Biochemist: The target is a FeoA family protein from Intrasporangium calvum, and the binder is a nanobody.

Target sequence: MNLIGLTRRSQPDTQPPAGSDHPSAPTPGSDRSPTLARHPLGSTVVLATPRLGTAAIRRLGELGLRSGTEVVILHRTAGRGRVIATGTTRIALDRATLDAWPAEVAR

Starting design: QVKLQESGGGLVQPGESLTLSCAVSVRIDSNFVFGWYRQAPGKQREMVASIDGSGITYYLDSVKGRFTVSRDNTKNTVKLQMNSLKPEDTAIYYCNAVLLRGGRADRYWGQGTQVTVSS

Modelled complex:
Amino acid sequence: MNLIGLTRRSQPDTQPPAGSDHPSAPTPGSDRSPTLARHPLGSTVVLATPRLGTAAIRRLGELGLRSGTEVVILHRTAGRGRVIATGTTRIALDRATLDAWPAEVAR
Amino acid sequence: QVKLQESGGGLVQPGESLTLSCAVSVRIDSNFVFGWYRQAPGKQREMVASIDGSGITYYLDSVKGRFTVSRDNTKNTVKLQMNSLKPEDTAIYYCNAVLLRGGRADRYWGQGTQVTVSS
């Protein structure tokens, strides 16, 4: 019995270590890349193609967010969103968009 | 290690066309994003055109409608068709590849090919 009479079901290490949330997934190809939601804050990554409709993909590309673009994941926003940066441009993305957007660590 | 070799540059007059070609040393597939970049003397390198693994293309505004990027995965080549060339298009043109595989992105550059458009 590892309880002390309280219902705390969490361990002292309940915060996932950096990289542990995505690491169990195999990476056999680009479709298995971690999404923008799962890379550590401060990471520099290269965008793959987002899993969105073609019109959205083109509109984002016109804003400079296209496959092959290098971005930095700057910080969180409310609602589990994130701000990313490319050059001098900063764009807030909501969680749904982040989850739909594979990216790879820049070398 | 991916190697990129550009060809097809040269000296042309305004209004003429050139086709640049980029030979890729490995089999290419949908994990590659290719781009053409250019750098004029004293200027920063800029992206001119890109094409991703799904065939989606992007162009610098000043070349839209004049330049066309394409890829042929069976011949391991990427091409840039440049029509209606202007003196402002004078630059060294570089092929670029990004491989999005294996948990990382690897970026590769060719050595460049000179394009000169002068009257």

How does the nanobody sit?

Structural biologist: All structures and outcomes here are computed, and none comes from an assay. Numbering is sequential along each chain, with no antibody scheme.

In CDR3, L100 packs on target V46, A48 and E104, A105 pairs its backbone with target V105 and R107, and D106 forms a salt bridge with target R107. The binder's own R107 hydrogen-bonds to the backbone of target G68. V33 in CDR1 rests on target S67 and G68. In CDR2, D52 hydrogen-bonds to target T49, while Y58 lies against target G61 and R66. Framework M47 also meets that arginine.

Biochemist: The first candidate combines S30R and N31S in CDR1. Binder S30 has no lasting contact, and N31 only grazes target G29. What happens?

Structural biologist: The pair is expected to enhance affinity and becomes the reference, the design that new candidates are built on and compared with. R30 still has no steady partner, and S31 grazes the same glycine. Binder Y58 gains a hydrogen bond to the backbone of target I57, so the benefit may be indirect. Neither substitution can be credited alone.

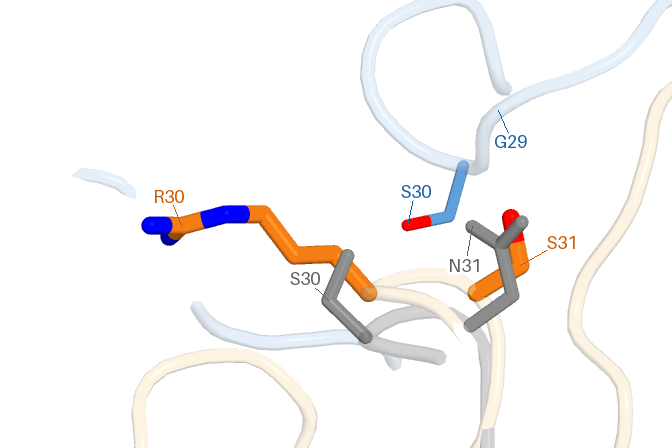
S30R and N31S near target G29 and S30, with old side chains gray, new ones orange and target residues blue. These views use one predicted model apiece and draw its polar contacts as dashes; the discussion ignores those that don't recur across predictions.

Biochemist: What about L100V, at the leucine covering target V46, A48 and E104?

Structural biologist: That is expected to reduce affinity sharply, and no reliable binding pose emerges. Valine is hydrophobic too, but it is shorter and branches near the backbone, so it probably cannot fill the same space.

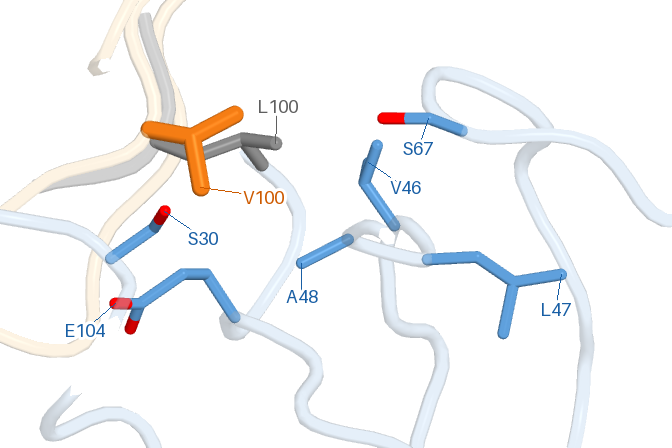
L100V overlaid on the reference pose, with target V46, A48 and E104.

Biochemist: And L100Q, putting a polar side chain on that same patch?

Structural biologist: It is also expected to hurt badly. Glutamine packs on target A48 and E104 and hydrogen-bonds to the backbone of target V46 and L47, but those bonds apparently cannot replace leucine's nonpolar bulk. Both size and hydrophobicity seem to matter here.

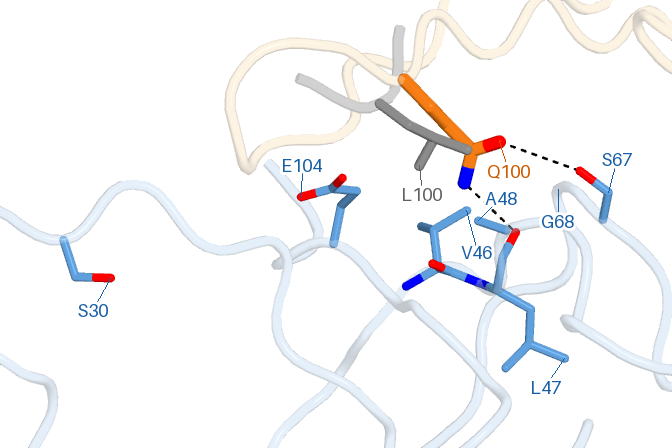
L100Q among target V46, L47, A48 and E104.

Biochemist: Next door, binder R101 just brushes target E104. How does R101Y fare?

Structural biologist: Predicted affinity is essentially unchanged, so the reference stays. The tyrosine packs on target P26, the pose shifts, and binder Y58 loses its hydrogen bond. Gains and losses may cancel, and the arginine's charge seems dispensable.

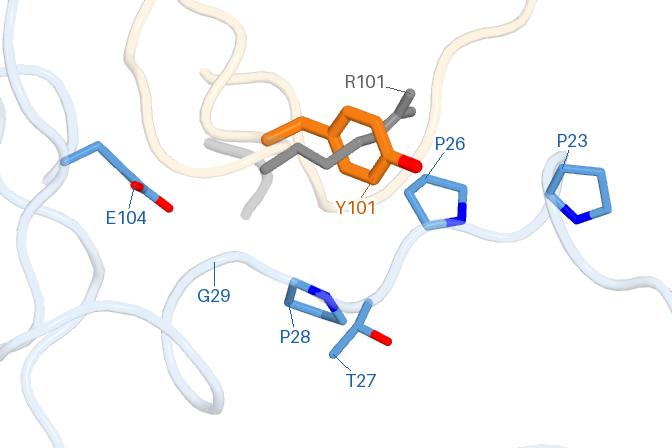
R101Y with target P26, T27 and E104.

Biochemist: In CDR2, take D52Y with Y58R. The aspartate bonds to target T49 and packs on S67. The tyrosine bonds to target I57 and packs on G61 and R66.

Structural biologist: Together they are expected to reduce affinity greatly, leaving no dependable pose. A bulky ring may crowd the aspartate's site, and the new arginine may repel target R66, but this candidate cannot separate those effects.

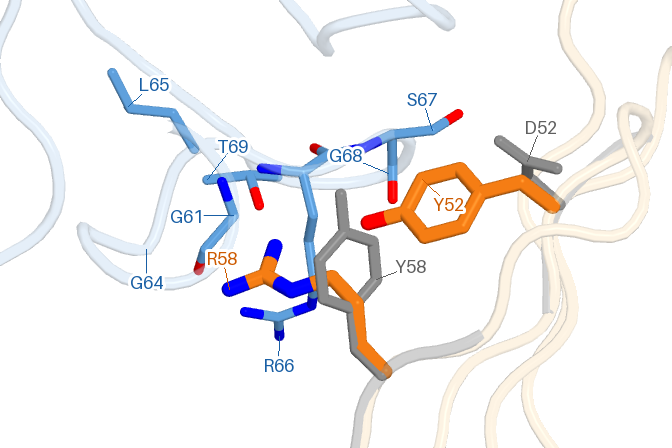
D52Y and Y58R overlaid on the reference pose, with target G61, R66 and S67.

Biochemist: What of G102I with R104W? Binder G102 has no regular partner. Binder R104 makes a backbone hydrogen bond with target E104 and lies against target R107, despite their like charges.

Structural biologist: This pair is expected to hurt severely, and its placement is uncertain. Any relief from charge repulsion seems outweighed. Isoleucine could restrict the loop, or tryptophan could be too large.

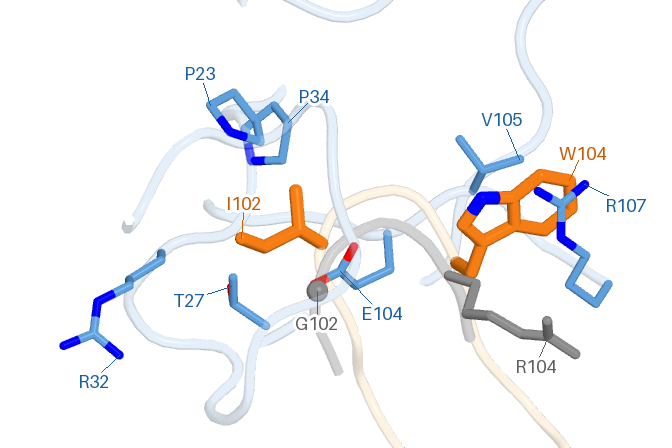
G102I and R104W overlaid on the reference pose, with target E104, V105 and R107.

Biochemist: Binder G103 lightly touches target E104 and V105. What does G103K do?

Structural biologist: It is expected to reduce affinity, though less drastically. Lysine only skims target S33, E104 and V105, with no salt bridge. Binder R101 and G102 gain backbone hydrogen bonds to target E104 and S33, respectively, while Y58 loses its bond. The loop may prefer a shape that glycine allows.

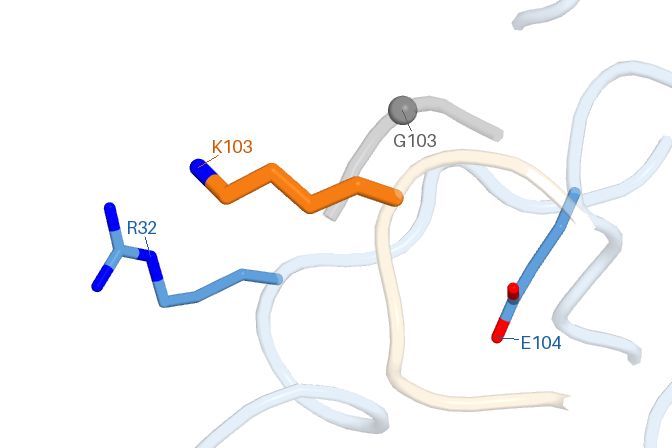
G103K near target R32 and E104.

Biochemist: Consider S50A with D52P. Binder S50 makes glancing contact with target R66, and D52 engages target T49 and S67.

Structural biologist: A large loss of affinity is expected, with no convincing pose. Proline cannot make the aspartate's side-chain hydrogen bond and may distort CDR2, although the alanine could contribute too.

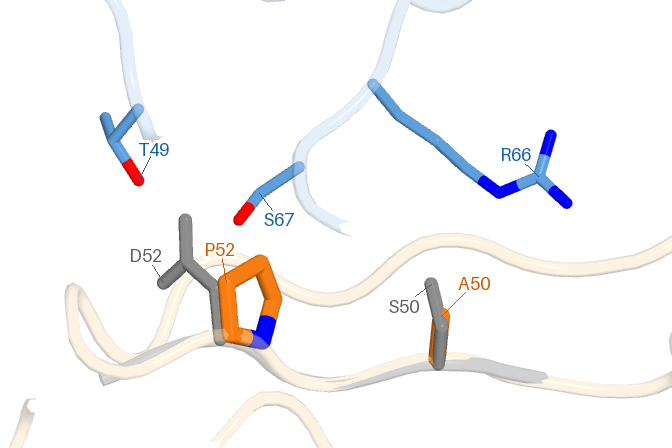
S50A and D52P overlaid on the reference pose, with target T49, R66 and S67.

Biochemist: In the reference, binder V33 rests on target S67. How about V33H?

Structural biologist: Histidine is expected to hurt a great deal, and the nanobody finds no settled position. A flat, polar ring probably fits poorly where an aliphatic side chain lies close against the target.

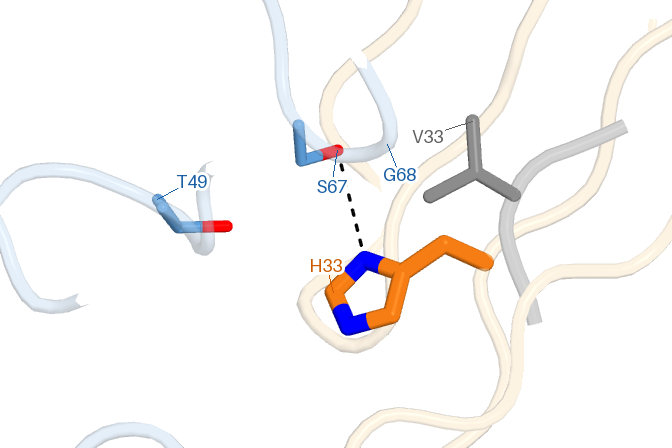
V33H with target T49, S67 and G68.

Biochemist: Suppose L100Q comes with G103S, changing both the leucine on target V46, A48 and E104 and the glycine near target V105.

Structural biologist: The combination is expected to reduce affinity steeply and gives no trustworthy pose. L100Q alone is already costly, so we learn only that serine does not rescue it.

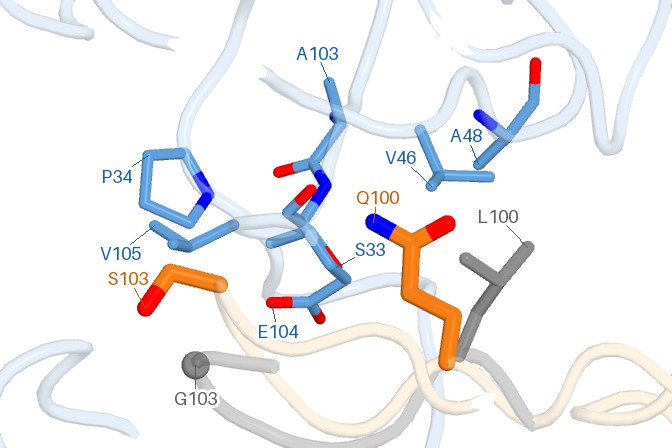
L100Q and G103S overlaid on the reference pose, with target V46, A48, E104 and V105.

Biochemist: What about Y58R by itself, replacing the ring that meets target I57, G61 and R66?

Structural biologist: Even alone it is expected to hurt heavily, with the binding mode unresolved. A ring can lie flat over a helix glycine and against an arginine. Its replacement likely loses that fit and brings positive charge toward target R66.

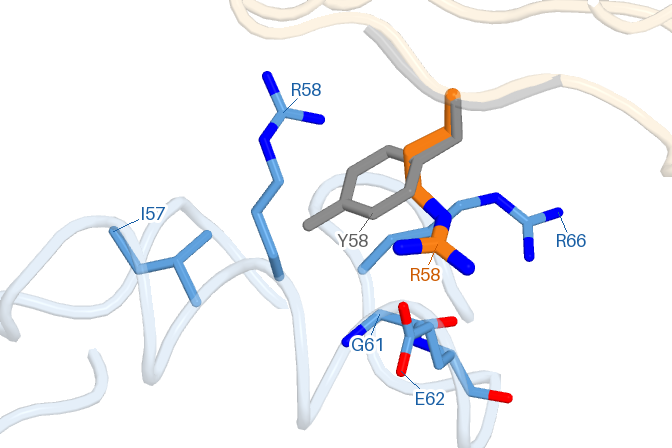
Y58R overlaid on the reference pose, with target I57, G61 and R66.

Biochemist: Binder A105 packs on target V46, and its backbone pairs with target V105 and R107. What comes of A105Y?

Structural biologist: Affinity is expected to fall substantially, and no clear pose remains. Backbone pairing holds this residue close to the target, probably leaving room for a methyl group but not a ring.

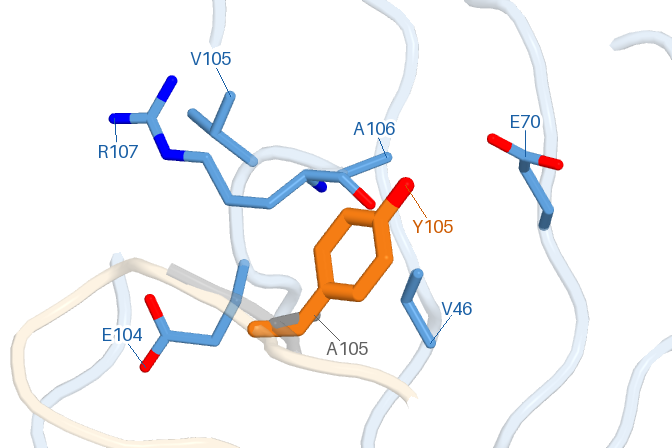
A105Y overlaid on the reference pose, with target V46, V105 and R107.

Biochemist: And D52T alone, at the aspartate beside target T49 and S67?

Structural biologist: That too is expected to reduce affinity markedly, without a credible pose. Threonine can form hydrogen bonds, but it lacks the carboxylate's geometry and charge. Every replacement tried here removes that group, which suggests the site depends on it.

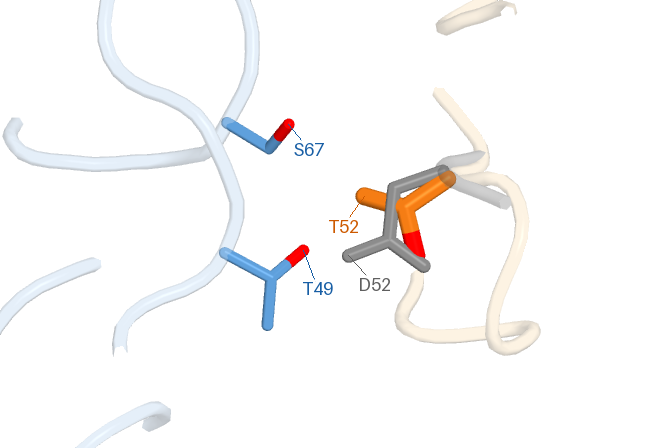
D52T overlaid on the reference pose, with target T49 and S67.

Biochemist: Back at the valine on target S67, what does V33I give?

Structural biologist: It is expected to help, and it becomes the reference. Isoleucine packs on both target S67 and G68. Unlike histidine, it keeps valine's branched, nonpolar character, and its extra carbon probably improves the fit. Binder Y58 loses its hydrogen bond and L100 its contact with target V46, so neither interaction looks essential.

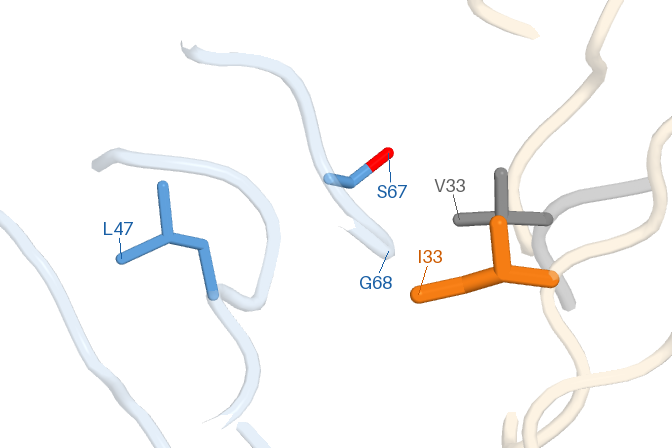
V33I with target L47, S67 and G68.

Biochemist: Now Y58W with R104Q. The binder's tyrosine packs on target G61 and R66, and its arginine sits against the like-charged target R107.

Structural biologist: These are expected to hurt considerably, and the complex cannot be placed with confidence. Tryptophan may be too broad, or glutamine may lose useful packing. With both changed, the cause stays open.

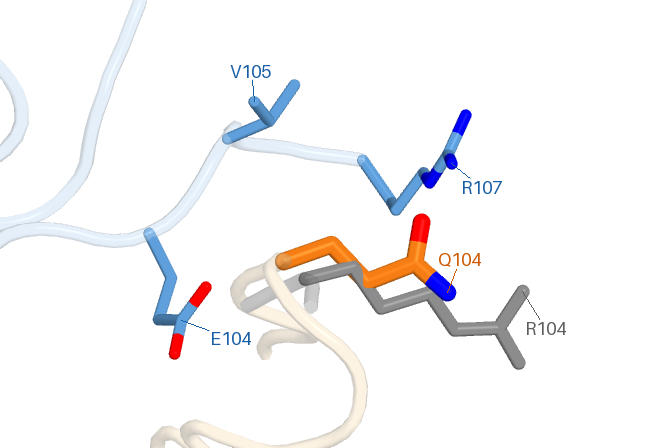
R104Q, from the candidate also carrying Y58W, overlaid on the reference pose with target E104, V105 and R107.

Biochemist: Binder S54 in CDR2 has no persistent target contact. What about S54A?

Structural biologist: Alanine is expected to enhance affinity, making this the reference. It lightly touches target T49, and binder D52 regains packing on target S67. Removing the hydroxyl may let CDR2 settle closer, though such small contact changes explain the gain only partly.

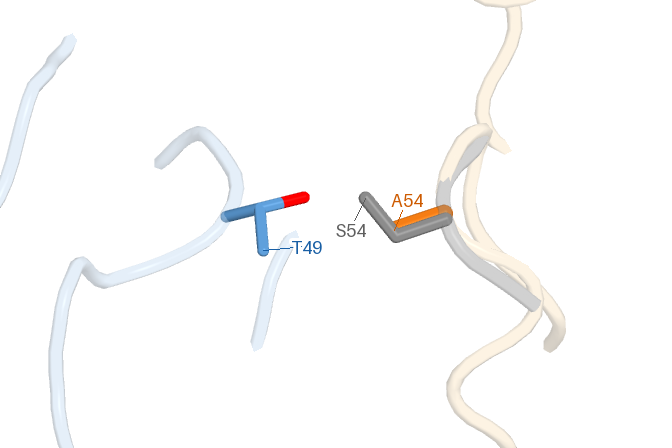
S54A beside target T49.

Biochemist: Binder S31 now grazes target T27. How does S31K compare?

Structural biologist: It is expected to make no real difference, so it is not kept. Lysine finds no steady partner and probably faces solvent. Binder R101, G102 and R104 gain backbone hydrogen bonds to target E104, without a net predicted benefit.

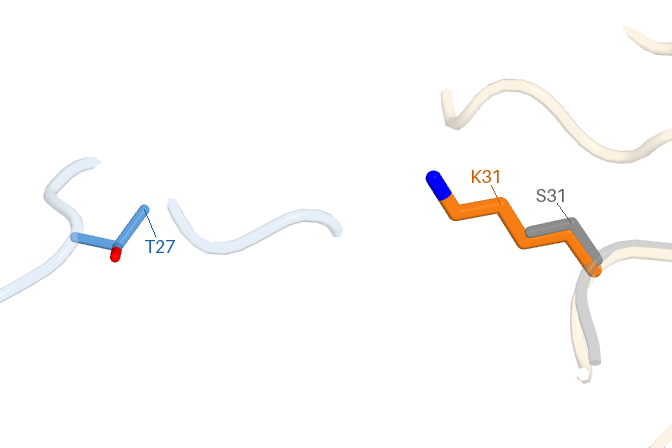
S31K near target T27.

Biochemist: Which design comes out best overall?

Structural biologist: The one carrying S30R, N31S, V33I and S54A. It has a confidently modelled interface and is expected to bind far better than the starting design.

Final design: QVKLQESGGGLVQPGESLTLSCAVSVRIDRSFIFGWYRQAPGKQREMVASIDGAGITYYLDSVKGRFTVSRDNTKNTVKLQMNSLKPEDTAIYYCNAVLLRGGRADRYWGQGTQVTVSS

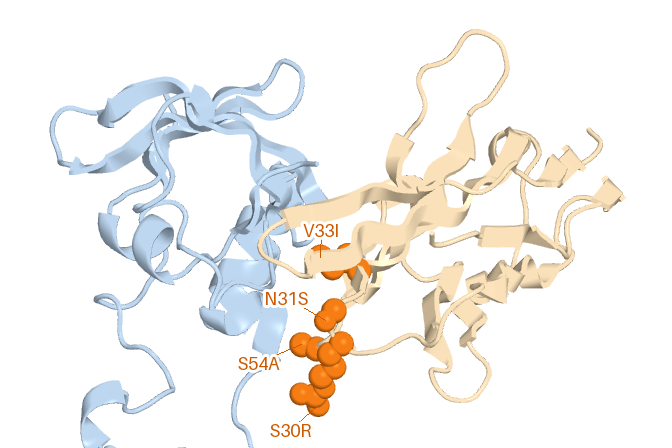
The final complex, with the target pale blue, the binder pale orange and side chains that differ from the start as orange spheres.

Biochemist: So what does this target want from a binder?

Structural biologist: The predictions favor a close fit across all the CDRs. In CDR1, that means isoleucine at 33 against target S67 and G68. In CDR2, they favor aspartate at 52, bonding to target T49 and S67, with alanine nearby at 54. Tyrosine at 58 covers target I57, G61 and R66, flanked by binder I56 and M47, whose replacements are untested.

In CDR3, they favor leucine at 100 on target A48 and E104, glycine at 103, and a small alanine at 105 whose backbone pairs with the target. Binder R104 lies on target R107, and binder R107 bonds to target G68, though neither is tested alone. Binder positions 31 and 101 appear more tolerant.

The predictions argue against shortening L100 or making it polar, putting rings at binder positions 33 or 105, removing the D52 carboxylate, and placing arginine at 58 or lysine at 103. Extra hydrogen bonds alone do not reliably help, and the favored changes at the interface are small refinements of nonpolar packing.